# Tuning an antibody against an acidic loop of a glyoxalase-like protein

A proline, flanked by a glutamate and a glycine, sat in the middle of the site considered here. It belonged to a loop rich in acidic residues on the target, a glyoxalase-like domain-containing protein from Actinomycetota. The binder was an antibody Fv. All structures and binding outcomes below were computed by a predictive model, and none was measured.

Target sequence: MTTLWTLGCDAADPHRLAAFWALALGYVPEPGYDEPDGASIVDPEGRAPAISFLRVPEPKTAKNRMHVDVRVGSEPAIRVKVAELEAAGATFVRDHRYGPDLSHVVMLDPEGNEFCVA

Starting antibody: VH: EVQLVQSGAEVKKPGASVKVSCKASGYTSRNHFAHWVRQAPGQGLEWIGGILHNYPWTKYRQKFQGRVTMTADTSTSTVYMELSSLRSEDTAVYYCARNRYIRVGGRRHLNYSVWGQGTLVTVSS VL: DVQVTQSPSSLSASVGDRVTITCRSSQSLIDDRGNNRLSWYLHKPGKAPQLLIYEASYRASGVPDRFSGSGSGTDFTLTISSLQPEDFATYYCMQDRYLTLTFGQGTKVEIK

In silico complex, binder last:
């Protein structure tokens, strides 16, 4: 039996950030969660942890020490996902390659939080 | 304080379609999940499917997949269930239900305590 | 798909009896926050289902304290400590863990 866990994210605009990550992960808004200073998203299949977003006054000042990896697998799938996320407000930072092979793409979410598409 | 009011009873022939409405009045949240549940004569409660009111997401029980469509009109706080290719075994009372979010002692709780009055759909030759 | 099985399918009882109804799920109903996604309903012909217990053990507003729920994970129990005349009805357990609803087959409680 493993310990239950969820991911908590501090945000300037928790509703916008939740909408972005719902798109990124195929999550949906948590039914019945309607808070002005917070948002929550859930995996509709119930397999992966919920993610919540809480409004905080502190700005982001440094690179993330932990980040989410959005796993899609192949380079064509990575390119499709990157384009989708850019249209939703993410920022492309760089490719990372090992020889000719694309390993992952580094991106920023709408609030400047680093994450990878791999 | 939230009430769900459903459209009136319907009589249909086999092969037709029926569209039942469920309008919420009173205070509602933006992220509510509405469900449709039916009870045929002599049978138990059977889930048909659900829809998130303010988000493009639906889920249908597999036996209804291809025959049911659920939609929402956010401007009127109304959800709809349309069931096509009706058969006599679709004769039932159809209920809508929605979640209620409760905060008790700092904990969040979810239940389905809000139900419509039911809509009788009769499918007969 | 989550399956939920009630026992018994029916029972006969007298006013004042203690009644227990059980519900078993094919999968754990504990969500990410540690809440059991299991509810109990009372249903009478011609009326909408009435919520009695939510999250396995919390009594809904206005429900008398003779109704109690217990259990966790896959095994749950509804108890009526002293059956009243208005309690003769069909009872359903229901799960909502996976953004779907699954009802048990129902337990009819009849007057003896």
């Amino acid at each position: 039996m493993t310990t239950l866990w969820t991911l908590g994210c501090d945000a300037a605009d928790p509703h916008r950030l939740a909408a972005f990550w719902a798109l990124a992960l195929g999550y949906v808004p948590e039914p019945g969660y309607d808070e002005p200073d917070g948002a929550s998203i859930v995996d509709p299949e119930g397999r992966a942890p919920a993610i919540s977003f809480l409004r905080v006054p502190e700005p982001k000042t440094a690179k993330n020490r932990m980040h989410v990896d959005v796993r899609v697998g192949s380079e064509p799938a990575i390119r499709v996902k990157v384009a989708e996320l850019e249209a939703a407000g993410a920022t492309f930072v760089r490719d990372h390659r090992y020889g000719p092979d694309l390993s992952h793409v580094v991106m920023l979410d709408p609030e400047g939080n680093e994450f990878c598409v791999a | 304080e939230v009430q769900l009011v459903q459209s009136g009873a319907e009589v249909k022939k086999p092969g037709a379609s029926v569209k039942v409405s469920c309008k919420a009045s009173g205070y509602t949240s933006r992220n509510h999940f509405a469900h449709w549940v039916r009870q045929a004569p002599g049978q138990g409660l059977e889930w048909i499917g659900g829809i998130l009111h303010n988000y493009p997401w639906t889920k249908y029980r597999q036996k209804f997949q291809g025959r049911v469509t659920m939609t929402a009109d956010t401007s009127t706080s109304t959800v709809y269930m349309e069931l096509s290719s009706l058969r006599s075994e679709d004769t039932a009372v159809y209920y809508c239900a929605r979640n209620r979010y409760i905060r008790v002692g700092g904990r969040r709780h979810l239940n389905y305590s809000v139900w419509g009055q039911g809509t009788l759909v009769t499918v007969s030759s | 798909d989550v399956q939920v099985t009630q026992s018994p399918s029916s029972l006969s009882a007298s006013v004042g009896d203690r009644v227990t109804i059980t519900c078993r799920s094919s999968q754990s109903l504990i969500d990410d926050r540690g809440n059991n996604r299991l509810s109990w309903y009372l249903h009478k012909p011609g009326k909408a289902p009435q919520l009695l217990i939510y999250e396995a053990s919390y009594r809904a507003s206005g429900v008398p304290d003779r109704f109690s729920g217990s259990g966790s994970g896959t095994d749950f129990t509804l108890t009526i400590s002293s059956l009243q005349p208005e309690d003769f009805a069909t009872y359903y357990c229901m799960q909502d863990r996976y953004l779907t609803l699954t009802f048990g087959q129902g337990t009819k409680v009849e007057i003896k």

Residues are numbered sequentially along each chain, not by an antibody scheme, and those of the antibody are labelled heavy or light. Each variant was built from and compared with the reference, the best design up to that point, which was initially the starting antibody.

## 1. Heavy R30D

Heavy R30, in CDR-H1, formed a salt bridge with target D34 and also hydrogen-bonded to it through its own backbone. Changing it to aspartate was predicted to be severely damaging.

The variant could not be placed on the target with confidence, so no new contacts could be read. Charge reversal was the likely cause, since it would put one carboxylate beside another and turn attraction into repulsion.

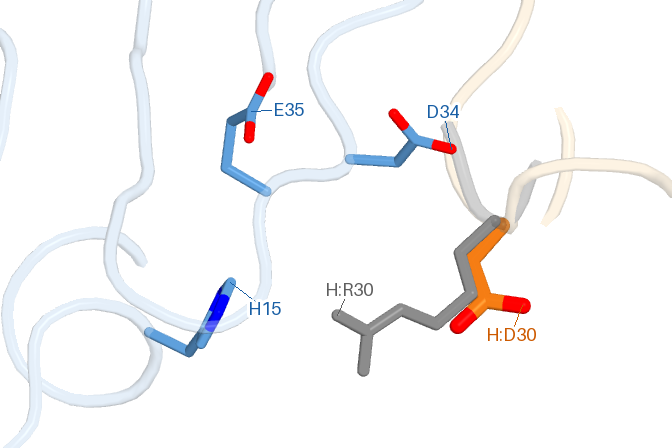
Heavy R30D near target H15, D34 and E35, with the old side chain in gray, the new one in orange and target residues in blue. Dashes in these pictures mark polar contacts in a single prediction; the text follows the consensus of the predictions, so the two can differ.

## 2. Heavy R30N + heavy R108M

Neutral residues replaced heavy R30, the partner of target D34, and heavy R108, which lay against target Y33 from CDR-H3. The pair was predicted to be highly damaging.

No reliable complex emerged. Asparagine can hydrogen-bond and methionine can pack against a ring, but neither offers positive charge to an acidic loop. That loss probably mattered, although the share of each mutation was unknown.

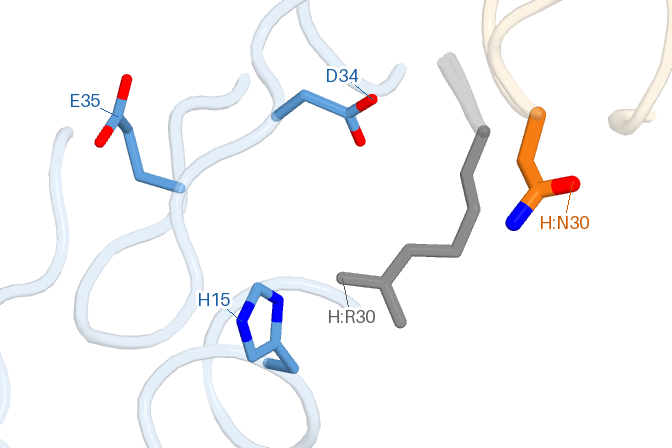
Heavy R30N with target H15, D34 and E35.

## 3. Heavy S29R + heavy R108I

Heavy S29, which rested against target D34 from CDR-H1, became arginine, while isoleucine replaced heavy R108 beside target Y33. The prediction was that this combination was strongly damaging.

The binding geometry was left uncertain. Because net charge was unchanged, the result suggested that the placement of charges, or the shape of the side chains, mattered beyond their sum.

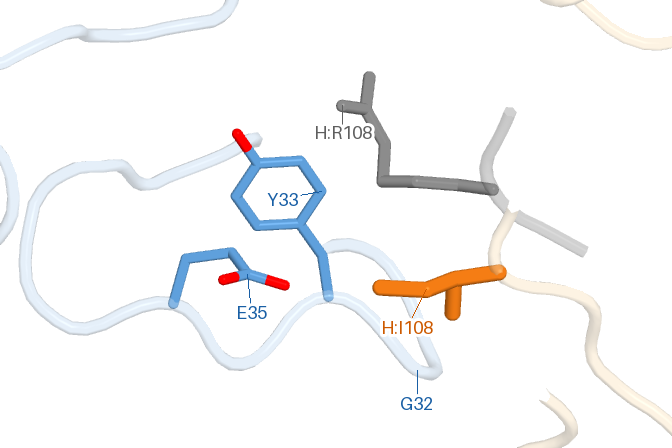
Heavy R108I with target G32, Y33 and E35.

## 4. Heavy S29F + heavy R30V

Both mutations fell next to target D34, which heavy S29 touched and heavy R30 held in a salt bridge. Together they were predicted to be severely damaging.

There was no dependable model of the complex. Phenylalanine and valine would plausibly leave the target's carboxylate among hydrophobic groups without a charged partner, and the large ring may also have crowded the site.

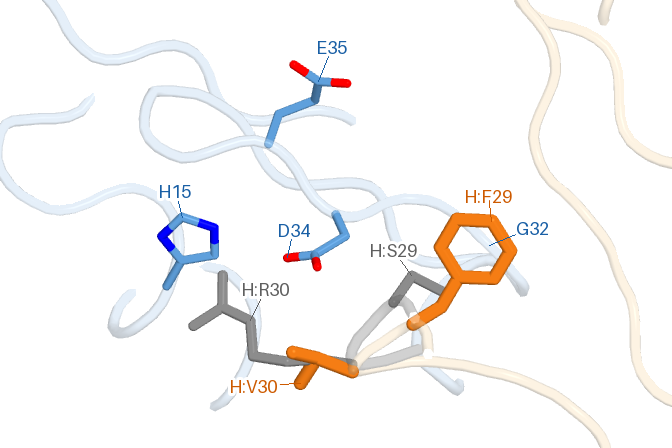
Heavy S29F + heavy R30V with target H15, G32, D34 and E35.

## 5. Light R33N + light L99I

Light R33, in CDR-L1, made a salt bridge with target E30 and a hydrogen bond to target S40. Light L99, in CDR-L3, nestled against target P31 and P44. Substituting asparagine and isoleucine was predicted to be very damaging.

The antibody's position on the target was unresolved. The shorter, neutral asparagine could not reproduce the salt bridge, while isoleucine, which branches nearer the backbone than leucine, may have fitted the prolines poorly. Either could have been responsible.

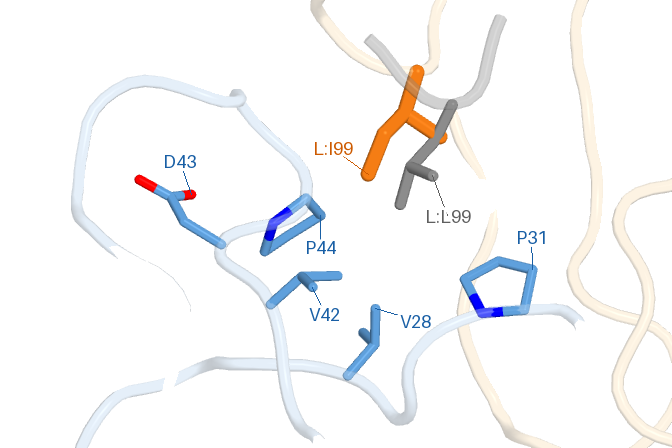
Light L99I with target V28, P31, V42, D43 and P44.

## 6. Light D32N + light R97E

From CDR-L1, light D32 touched target T6, P49 and A50 and hydrogen-bonded to the A50 backbone. From CDR-L3, light R97 bonded to the backbone of target G46. The double mutation was predicted to be strongly damaging, and the starting antibody remained the reference.

No trustworthy contacts were available. Aspartate to asparagine preserves shape, so the more suspect change was the new glutamate facing an acidic surface, but the two were not tested separately.

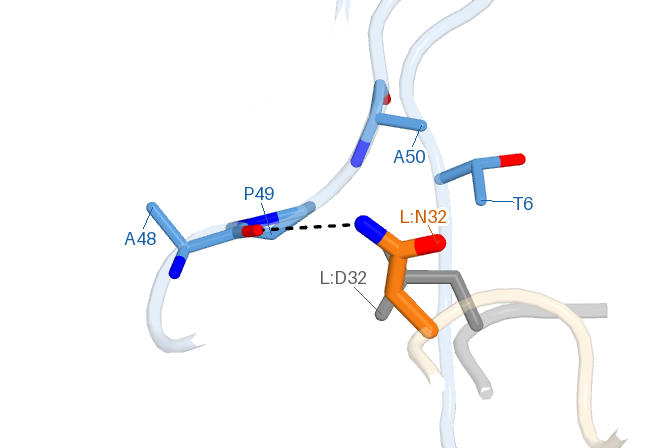
Light D32N with target T6, A48, P49 and A50.

## 7. Heavy F33Y + heavy Y101V

Heavy F33, in CDR-H1, lay against target P31, and heavy Y101, in CDR-H3, covered target G32 and Y33. Exchanging them for tyrosine and valine was predicted to be advantageous, and both mutations entered the reference.

Heavy Y33 kept the proline contact and added a hydrogen bond to the backbone of target P29, while heavy V101 touched only target G32. Elsewhere, heavy L52 left target V28, light D32 left target T6, and light R97 lost its bond to target G46. A hydroxyl that reached the backbone without sacrificing ring packing offered an attractive explanation, though the smaller valine may also have contributed.

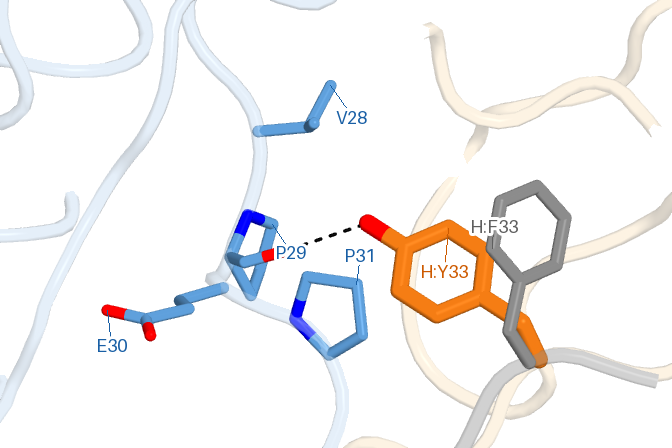
Heavy F33Y with target V28, P29, E30 and P31.

## 8. Light D32W

In the new reference, light D32 touched target A50 and bonded to its backbone. Tryptophan here was predicted to be tolerated, with essentially no change, and was not carried forward.

The indole hydrogen-bonded to target E30 and spread across target E30, P31, V42 and A50. The position evidently had room for a large ring, but the added contacts may only have compensated for the lost backbone bond.

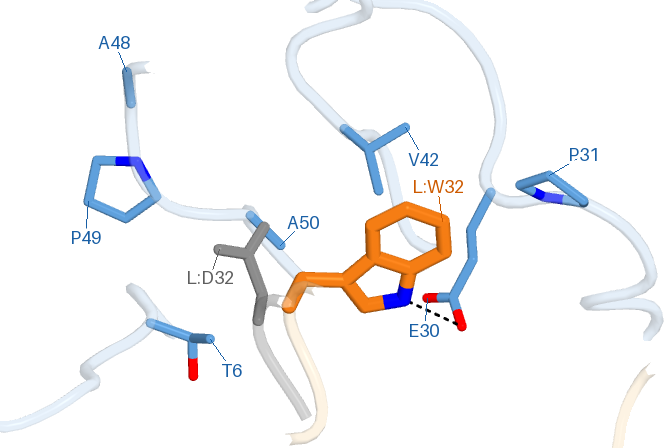
Light D32W with target T6, E30, P31, V42 and A50.

## 9. Heavy L110Y + light R97Y

Tyrosines replaced heavy L110, which met target P31 from CDR-H3, and light R97, which by then only grazed target G46. This variant was predicted to be severely damaging.

Heavy Y110 contacted target P31 and G32, whereas light Y97 found no lasting partner. Light L99 gained target V28, but light D32 stopped packing against target A50, and the backbone hydrogen bond between heavy N31 and target G32 disappeared. The bulkier heavy Y110 may have nudged the target loop away from CDR-H1, although an effect of the light mutation could not be excluded.

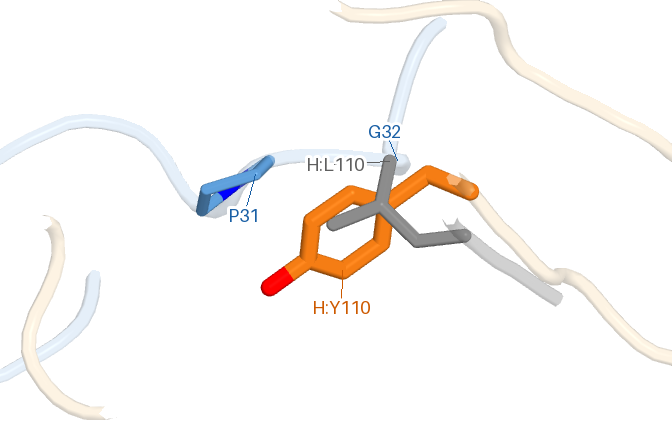
Heavy L110Y with target P31 and G32.

## 10. Heavy S29M + light R33I

Heavy S29 made only glancing contact with target D34 in the reference, while light R33 lay along target E30 in a salt bridge. Methionine and isoleucine at these positions were predicted to be highly damaging.

No convincing arrangement of the complex was found. As in variant 5, target E30 had been deprived of its charged partner, a plausible cause. However, every variant that enlarged heavy S29 had also fared badly, so the attribution stayed open.

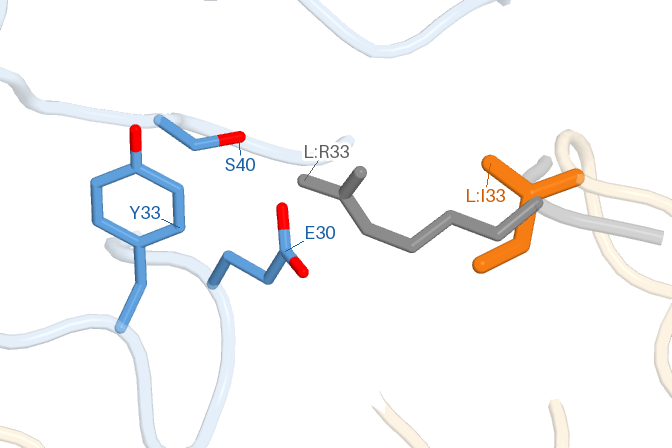
Light R33I with target E30, Y33 and S40.

## 11. Light D32T + light R33Y

These mutations replaced neighbours in CDR-L1: light D32, bonded to the backbone of target A50, and light R33, paired with target E30. Their joint effect was predicted to be strongly damaging.

Light T32 merely brushed target L4, T6 and A48 to A50. Light Y33 touched and hydrogen-bonded to target E30, and light R97 regained its bond and packed against target G46. A neutral hydrogen bond was probably a poor substitute for the salt bridge, though the loose fit of threonine may have added to the cost.

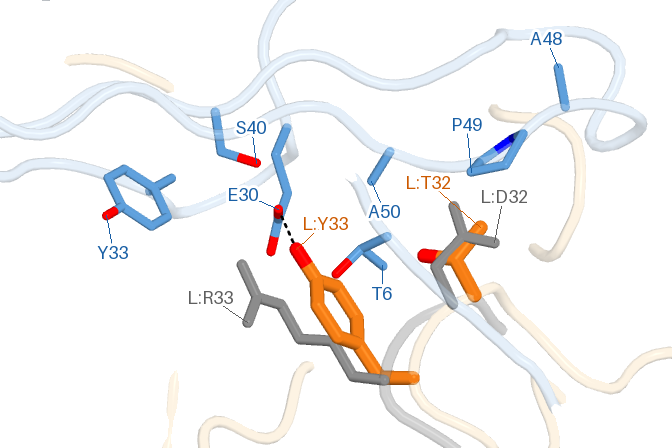
Light D32T + light R33Y with target T6, E30, Y33, S40 and A48 to A50.

## 12. Heavy R108S

Heavy R108, which leaned on target Y33, was shortened to serine. This single mutation was predicted to be damaging, and the reference was retained.

The serine scarcely reached target E35 and no longer packed against target Y33. Light D32 recovered contact with target T6, but the backbone bond from heavy N31 to target G32 was lost, as in variant 9. The long, positive arginine may therefore have helped to hold the acidic loop in register.

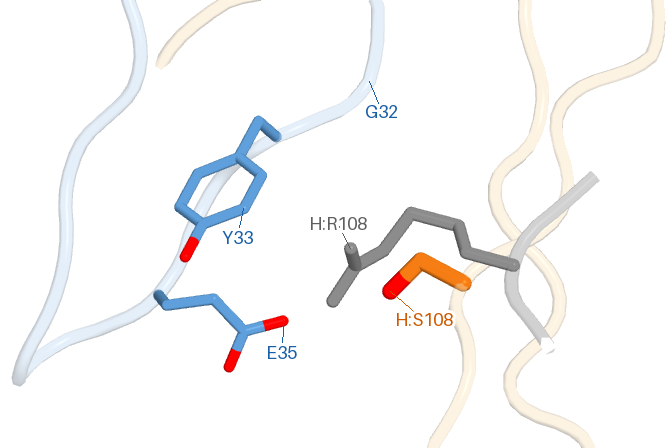
Heavy R108S with target G32, Y33 and E35.

## 13. Heavy Y55D + light D32F

Heavy Y55, in CDR-H2, bonded to the backbone of target Y27 and covered target V28 and P29, while light D32 engaged target A50. Aspartate and phenylalanine in their places were predicted to be tolerated, leaving the variant level with the reference. Neither was adopted.

Heavy D55 made no persistent contact. Light F32 settled against target T6, E30, V42 and A50, and light L99 reached target V28. Either heavy Y55 contributed little, or the new light-chain packing offset its loss.

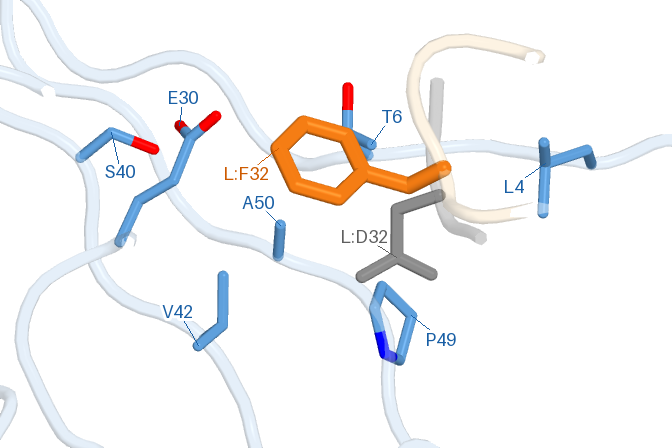
Light D32F with target T6, E30, V42 and A50.

## 14. Heavy H53P

Heavy H53, in CDR-H2, had no stable contact with the target. Its replacement by proline was predicted to be advantageous, and the variant became the reference.

The proline did not engage the target either. Light L99 gained target V28, but it had also done so in variants 9 and 13 without overall benefit, so the contacts did not explain the result. Proline restricts backbone rotation and may have steadied CDR-H2 in a suitable shape.

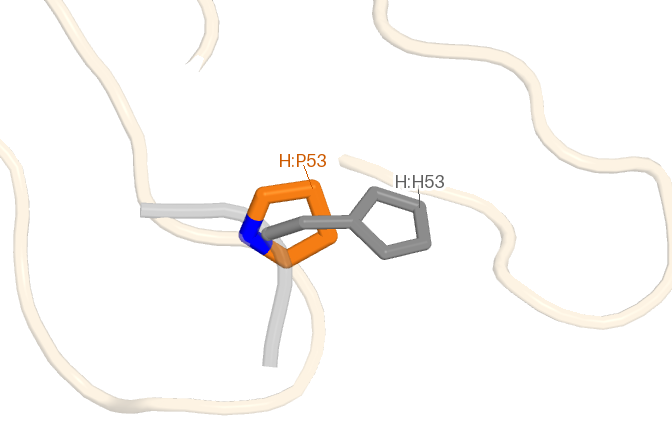
Heavy H53P, with no target residue near enough to be drawn.

## The resulting design and what the target favored

The best design carried heavy F33Y + heavy H53P + heavy Y101V. Together these were predicted to be highly advantageous relative to the start, and the interface was modelled with confidence.

Final antibody: VH: EVQLVQSGAEVKKPGASVKVSCKASGYTSRNHYAHWVRQAPGQGLEWIGGILPNYPWTKYRQKFQGRVTMTADTSTSTVYMELSSLRSEDTAVYYCARNRVIRVGGRRHLNYSVWGQGTLVTVSS VL: DVQVTQSPSSLSASVGDRVTITCRSSQSLIDDRGNNRLSWYLHKPGKAPQLLIYEASYRASGVPDRFSGSGSGTDFTLTISSLQPEDFATYYCMQDRYLTLTFGQGTKVEIK

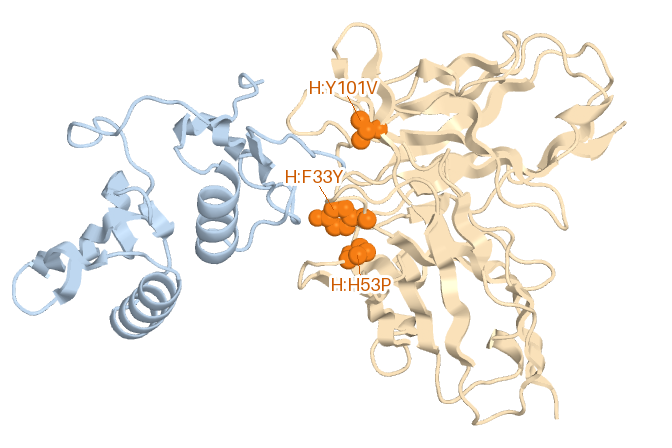
The whole final complex, with the target in pale blue, the antibody in pale orange and side chains that differ from the start as orange spheres.

The predictions favored arginines positioned against the target's acidic loop. In the final model, heavy R30 paired with target D34, light R33 and heavy R108 with target E30, and the untested heavy R103 with target E35. Single mutations supported keeping heavy R30 and R108, whereas the evidence for light R33 came only from double mutations.

Around target P31, the favored surface was aromatic or aliphatic: heavy Y33, whose hydroxyl could also reach the target backbone, together with heavy L110 and light L99. A compact valine at heavy 101 lay beside target G32, and proline suited heavy 53, away from direct contact. Light 32 accepted large aromatic rings without a net gain.

The predictions argued against removing or reversing the charges facing the loop, and against changes that disrupted the backbone bond between heavy N31 and target G32. Larger residues at heavy 29 or 110 and replacements at light 97 or 99 appeared only in damaging pairs, and so warranted caution.